The target is an archaeal small heat shock protein (SHSP) domain-containing protein, possibly just one domain of it: MEPLTHVEEIEDSIIIYVDLPFVRKEDISIYLRGRLLEISAVTKVSVEKFNFGVFHRREEMKKFRKVFSLPYEVEPHSAKAKYQNGILKITLKKKVKREEIKVR

The starting design is a 75-residue minibinder: MNKRFAFRLGIFILLDKAKSEEDKKKIEKFLQESFEKLKKKYPGFKPEDPDVNVDEEDLDEVLREAKELLKKLQQ

Modelled complex:
Amino acid sequence: MEPLTHVEEIEDSIIIYVDLPFVRKEDISIYLRGRLLEISAVTKVSVEKFNFGVFHRREEMKKFRKVFSLPYEVEPHSAKAKYQNGILKITLKKKVKREEIKVR
Amino acid sequence: MNKRFAFRLGIFILLDKAKSEEDKKKIEKFLQESFEKLKKKYPGFKPEDPDVNVDEEDLDEVLREAKELLKKLQQ
């Protein structure tokens, strides 16, 4: 299932917010390869059903997965992730390509 | 954008703007008090749960008040 997302671009960075309610921080996986950013998470939700006058409770696994194709290269070691209140924030710094031209 | 996601994202961004842990805790206390009021008006309300219908203007007011509080704290 795809989570809801919001993307912000600022001068030096791209910021991605991902809606991952009811997920434990340790169950979130974030992978960056080239321009592809993959976010995945697994959560257990309690599903309650009332069948034939009998109350049933069981756990169901819900999987979240989203792949972003980034519009530019990012500094791979600049990645920061913060998860709070069901929101995952990923910050990636744009790769700065600046060549030094030596005199002489 | 989903209105409940926008509300929760607005809260996240606001708390991320707090300059000190003390200011952040004051905003969190205000938010918790606001959520208790919403629970009285909308039984079963949880900010993370989209299944309880809440008037979006009530959510907007909470976020606006929280933003004003942070602005005052950081003047």

The site spans strands of the target that carry His6, Tyr17, Asp19, Lys82, Ile87 and Lys89, along with loop residues such as Leu4, Phe22 and Asn85. The binder lays its first helix against these strands, and a loop reaches the target's Phe22. All structures and binding outcomes here are computed, not measured. Every substitution is in the binder, and each step modifies the working design, the best so far.

The first step puts isoleucine in place of Leu9 and valine in place of Pro47, and predicted binding stays about level. Isoleucine, an isomer of leucine, rests on the same target residues, His6 and Tyr17, while loop position 47 makes no steady contact in either form. The starting design is kept.

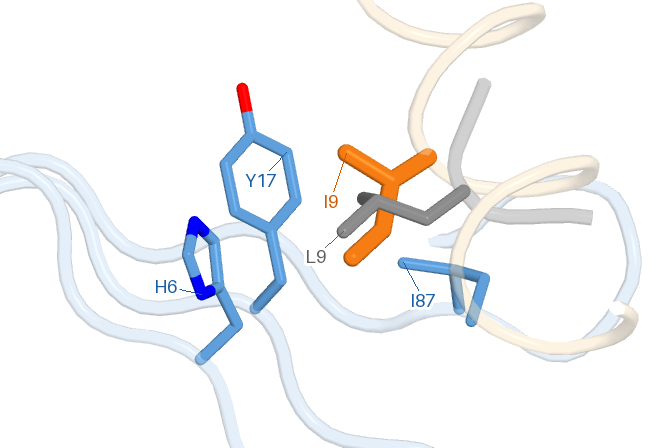
Isoleucine in place of Leu9 near the target's His6, Tyr17 and Ile87, with the old side chain gray, the new one orange and target residues blue. Only one of the repeated predictions is pictured each time, with dashes for its possible hydrogen bonds; a bond that most other predictions lack is treated as absent in the text.

Against the working design, leucine in place of both Phe5 and Arg8 is predicted to make a far poorer binder. Phe5 had spread across the target's Leu4, Thr5, His6, Asp19 and Ile87, and Arg8 had formed a salt bridge with Asp19. Leucine offers neither a broad ring nor a charge, and the variant cannot be placed reliably on the target.

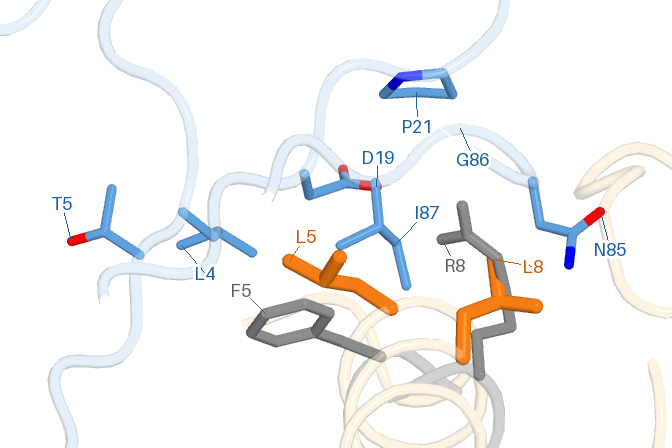
Leucine in place of Phe5 and Arg8, with the target's Leu4, Asp19 and Ile87.

With methionine in place of Phe5 and valine in place of Ile13, the variant is expected to bind much more weakly. Its position on the target becomes uncertain. Flexible methionine may be a poor stand-in for a flat ring, and valine shortens a side chain that leaned on the target's Tyr17.

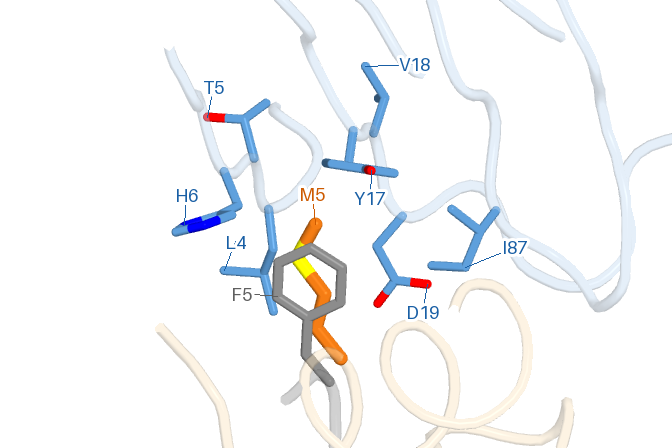
Methionine in place of Phe5, with the target's Leu4, His6, Tyr17 and Ile87.

Leucine in place of Phe12 and methionine in place of Lys24 send predicted binding down. No clear binding geometry emerges. Removing Lys24, on the second helix, should ease repulsion from the target's Lys82, so suspicion falls on the loss of the Phe12 ring, which covered the target's Tyr17, Lys82, Gln84, Ile87 and Lys89.

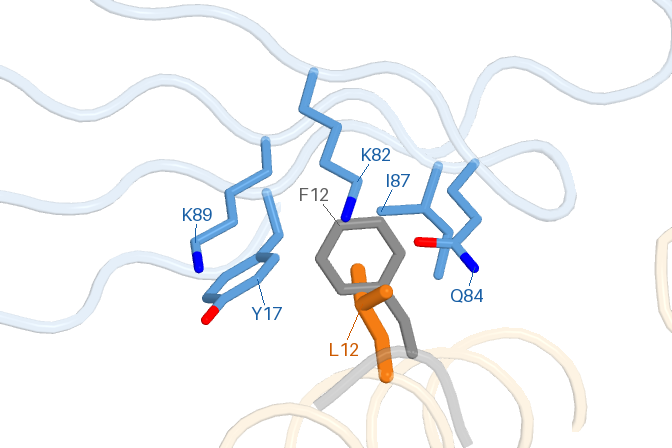
Leucine in place of Phe12, with the target's Tyr17, Lys82, Gln84, Ile87 and Lys89.

Tyrosine in place of both Asn2 and Phe5, with glutamine in place of Asp16, leaves a far poorer binder in the prediction. The complex is too uncertain to read. Asn2, in a loop, had touched the target's Leu4, and Asp16 had paired with its Lys82 and Lys89. Lost charge, extra bulk or the hydroxyl added at position 5 could each be responsible.

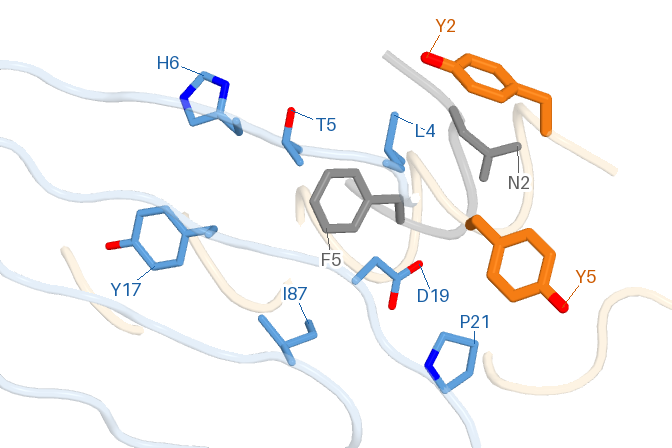
Tyrosine in place of Phe5 and Asn2, with the target's Leu4, His6 and Asp19.

The variant with glycine in place of Phe12 and valine in place of Ile13 is computed to bind far more weakly. It finds no dependable seat. Both substitutions strip away surface that met the target's Tyr17, and glycine also tends to loosen a helix.

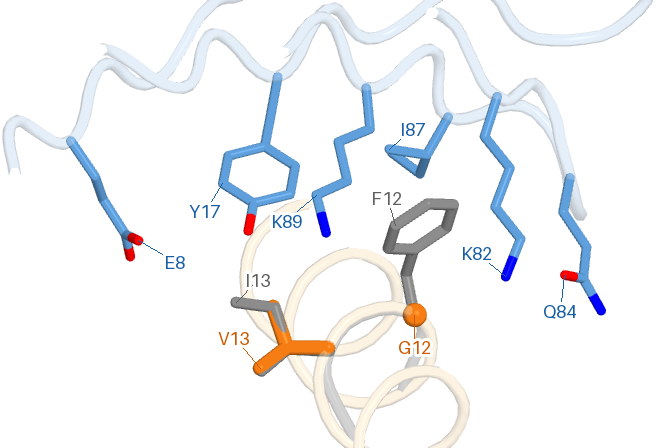
Glycine in place of Phe12 and valine in place of Ile13, laid onto the earlier design's pose near the target's Tyr17 and Ile87.

For histidine in place of Phe5 and serine in place of both Asp16 and Glu48, predicted binding drops steeply. The docking is again ambiguous. The ring at position 5 becomes smaller and more polar, the acid facing the target's lysines disappears, and the loop side chain that lay on the target's Phe22 is cut short.

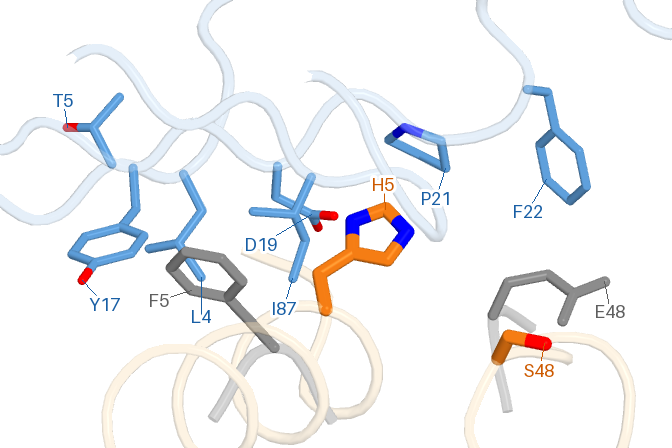
Histidine in place of Phe5 and serine in place of Glu48, with the target's Leu4, Phe22 and Ile87.

Relative to the working design, serine in place of Asp16 and aspartate in place of Glu48 give a poorer predicted binder. Even with both phenylalanines of the interface intact, no trustworthy pose results. Serine cannot form the salt bridges to the target's lysines, and aspartate keeps the charge of Glu48 but may fall short of the target's Phe22.

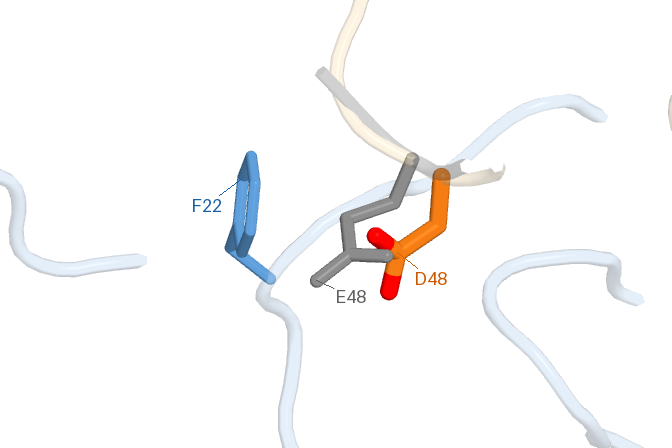
Aspartate in place of Glu48, beside the target's Phe22.

Leucine in place of Phe5 and phenylalanine in place of Leu9 yield a variant expected to bind much more weakly. The swap preserves composition while moving the ring one helical turn, yet the binder has no well-defined placement. A ring beside the target's His6 and Tyr17 apparently cannot substitute for one that also reaches Leu4 and Ile87.

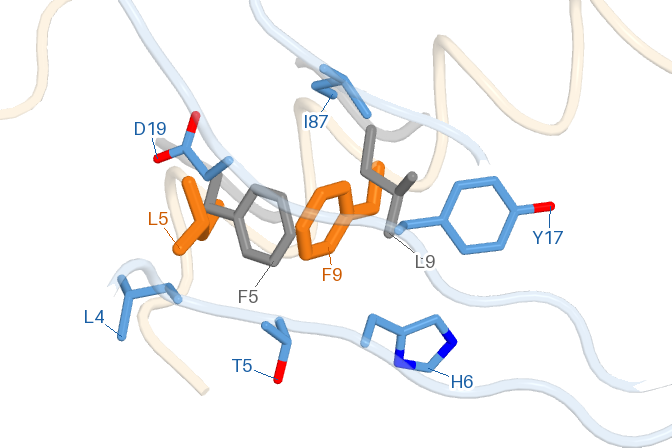
Phenylalanine in place of Leu9 and leucine in place of Phe5, with the target's Leu4, His6, Tyr17 and Ile87.

With isoleucine in place of Leu9 and histidine in place of Ile13, predicted binding rises sharply. Ile9 keeps the contacts of leucine, but where Ile13 only leaned on the target's Tyr17, His13 hydrogen-bonds to both Tyr17 and Glu8. The binder's Phe5 now reaches Tyr17, and its Arg8 and Pro47 meet the target's Asn85, though Asp16 gives up its bridge to Lys82. Since isoleucine changed little in the first step, histidine is the likelier cause, but it is not tested alone. This variant becomes the working design.

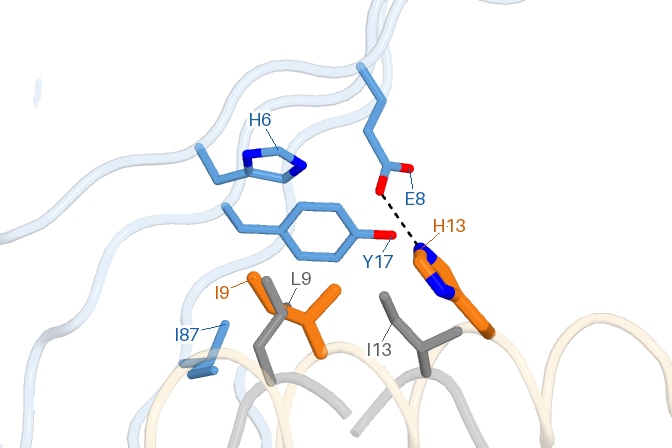
Isoleucine in place of Leu9 and histidine in place of Ile13, with the target's His6, Glu8 and Tyr17.

Against this new working design, alanine in place of Phe12, histidine in place of Phe30 and glutamate in place of Gln32 are predicted to make a poorer binder. Ala12 merely grazes the target's Tyr17 and Ile87, which probably leaves the patch under the former ring poorly covered. The binder's Arg8 gains a hydrogen bond to the backbone of the target's Gly86, while Pro47 leaves Asn85. Positions 30 and 32, on the second helix, have no lasting target contact but could affect the fold.

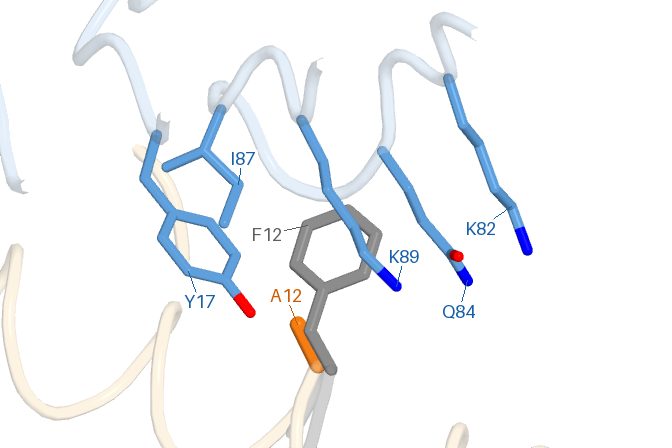
Alanine in place of Phe12, with the target's Tyr17, Gln84 and Ile87.

The variant with glutamate in place of Gly10, asparagine in place of Asp51 and arginine in place of Lys67 is computed to bind more strongly. These positions, in the first helix, a loop and the third helix, engage the target steadily neither before nor after, so contacts do not explain the gain. Glutamate favors a helix more than glycine does and may steady the binding face. All three substitutions pass into the working design.

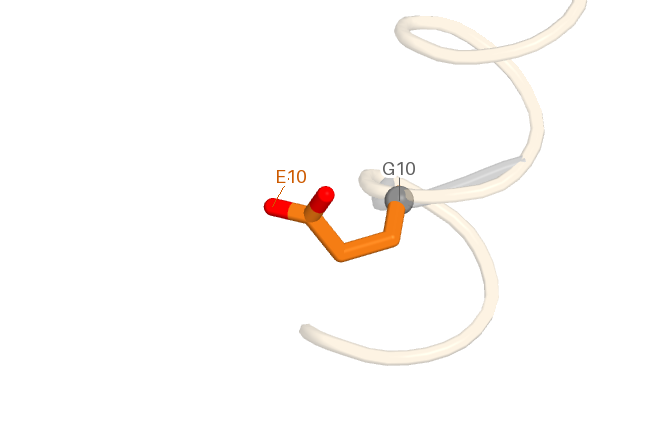
Glutamate in place of Gly10, with no target residue close enough to be drawn.

Glutamine in place of Phe12 and leucine in place of Asp16 bring a large fall in predicted binding. The binder's location is left unresolved. A polar side chain replaces the ring that covered the target's Tyr17 and Ile87, and a nonpolar one replaces the partner of its Lys89, a plausible mismatch at both positions.

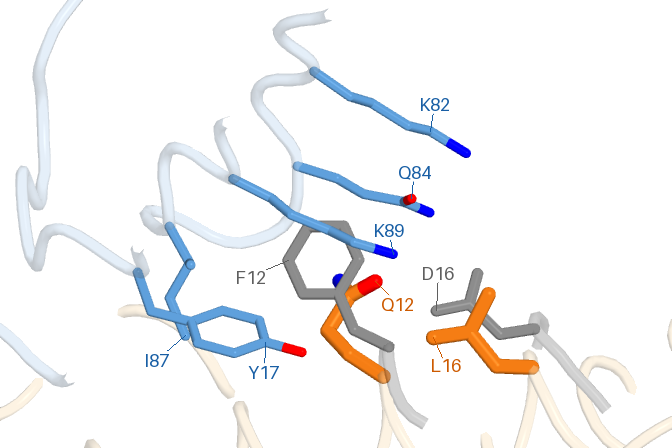
Glutamine in place of Phe12 and leucine in place of Asp16, with the target's Tyr17, Ile87 and Lys89.

Leucine in place of Ile9, isoleucine in place of Pro47 and lysine in place of Arg67 leave a far poorer binder by prediction. The contacts offer no explanation. Leu9 retains the target's His6 and Tyr17 and adds Ile87, Ile47 still meets Asn85, and the binder's Glu48 gains contacts, including a hydrogen bond to the backbone of the target's Phe22. A longer list of contacts need not mean a better design.

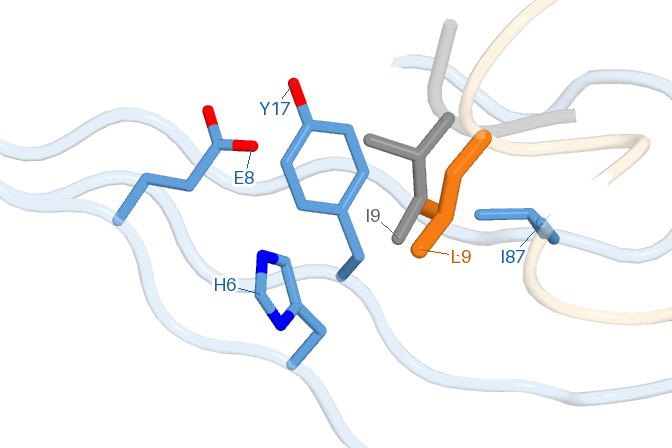
Leucine in place of Ile9, with the target's His6, Tyr17 and Ile87.

With tryptophan in place of Arg8, glycine in place of Ile11 and alanine in place of Phe12, the variant is expected to bind far more weakly. Trp8 still lies on the target's Asn85 and Ile87, but lacks arginine's salt bridge to Asp19 and hydrogen bond to the Asn85 backbone. Gly11 loses a faint contact with the target's Gln84 and Asn85, and Ala12 holds only Tyr17. The binder shifts, and its Asn2 and Arg4 take up the target's Asp19, seemingly too little compensation as His13 also loses its bond to Tyr17.

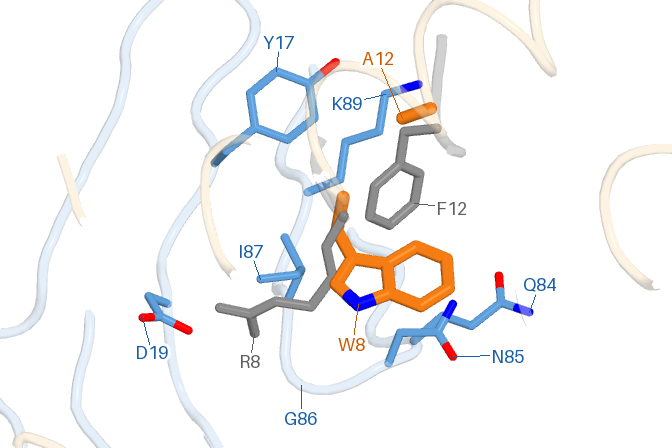
Tryptophan in place of Arg8 and alanine in place of Phe12, with the target's Tyr17, Asp19, Asn85 and Ile87.

For phenylalanine in place of each of Asp16, Glu48 and Asp49, predicted binding falls a long way. No convincing complex forms. The two loop acids had rested on the target's Phe22, which might seem to invite rings, but any benefit may be outweighed by crowding or by the lost salt bridge to the target's Lys89.

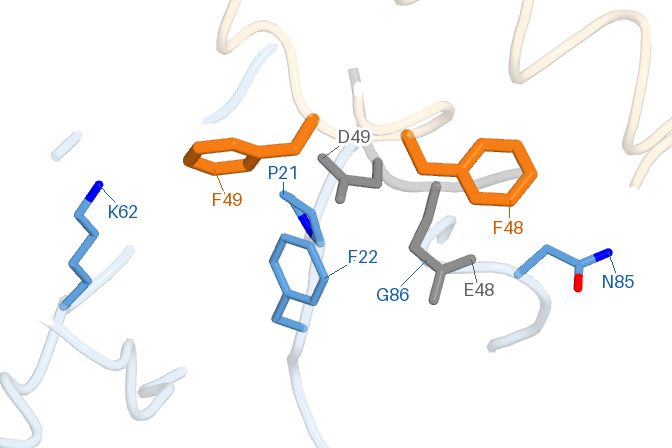
Phenylalanine in place of Glu48 and Asp49, with the target's Pro21 and Phe22.

Compared with the working design, asparagine in place of Arg8 and histidine in place of Ile9 make a much poorer predicted binder. The pose cannot be pinned down. Asparagine lacks the length and charge that tied Arg8 to the target's Asp19, and histidine brings polarity where an aliphatic side chain lay against the target's His6 and Tyr17.

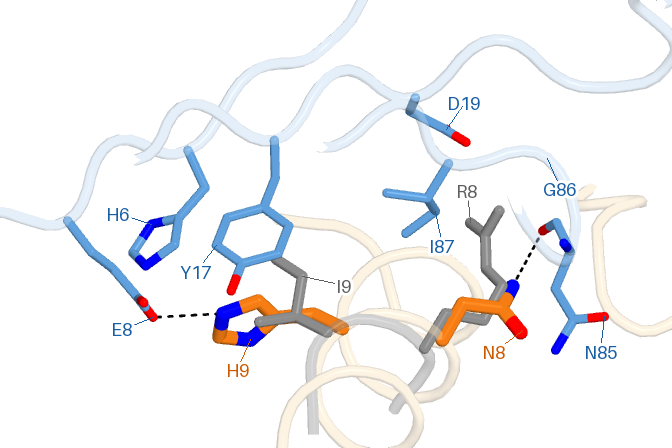
Asparagine in place of Arg8 and histidine in place of Ile9, with the target's His6, Tyr17 and Asp19.

The best design overall carries Ile9, Glu10, His13, Asn51 and Arg67. It is predicted to bind far better than the start, and its interface is modelled with confidence. Its sequence is: MNKRFAFRIEIFHLLDKAKSEEDKKKIEKFLQESFEKLKKKYPGFKPEDPNVNVDEEDLDEVLREARELLKKLQQ

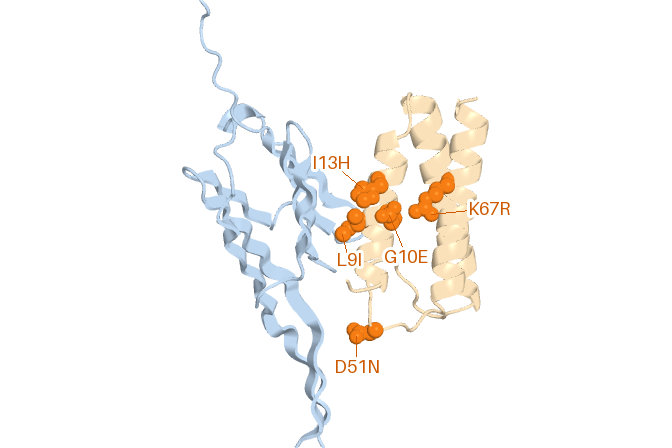
The whole final complex, with the target pale blue, the binder pale orange and the side chains that differ from the start as orange spheres.

For this target, the predictions favor one helical face with phenylalanine at binder positions 5 and 12, both touching the target's Tyr17 and Ile87, and an aliphatic side chain, here isoleucine, at position 9 against His6 and Tyr17. Around this core they favor matched polar partners: arginine at 8 for the target's Asp19 and Asn85 backbone, histidine at 13 for its Glu8 and Tyr17, and aspartate at 16 for its Lys89. The binder's loop residues Pro47, Glu48 and Asp49 add contacts with the target's Asn85, Pro21 and Phe22. The group of Glu10, Asn51 and Arg67 is also favored, despite making no steady contact.

The predictions argue against replacing either phenylalanine, removing the charge at 8 or 16, or putting a ring at 9. Every variant that does so fares worse, although each carries other substitutions too, so the evidence is firmer for the overall pattern than for any single residue.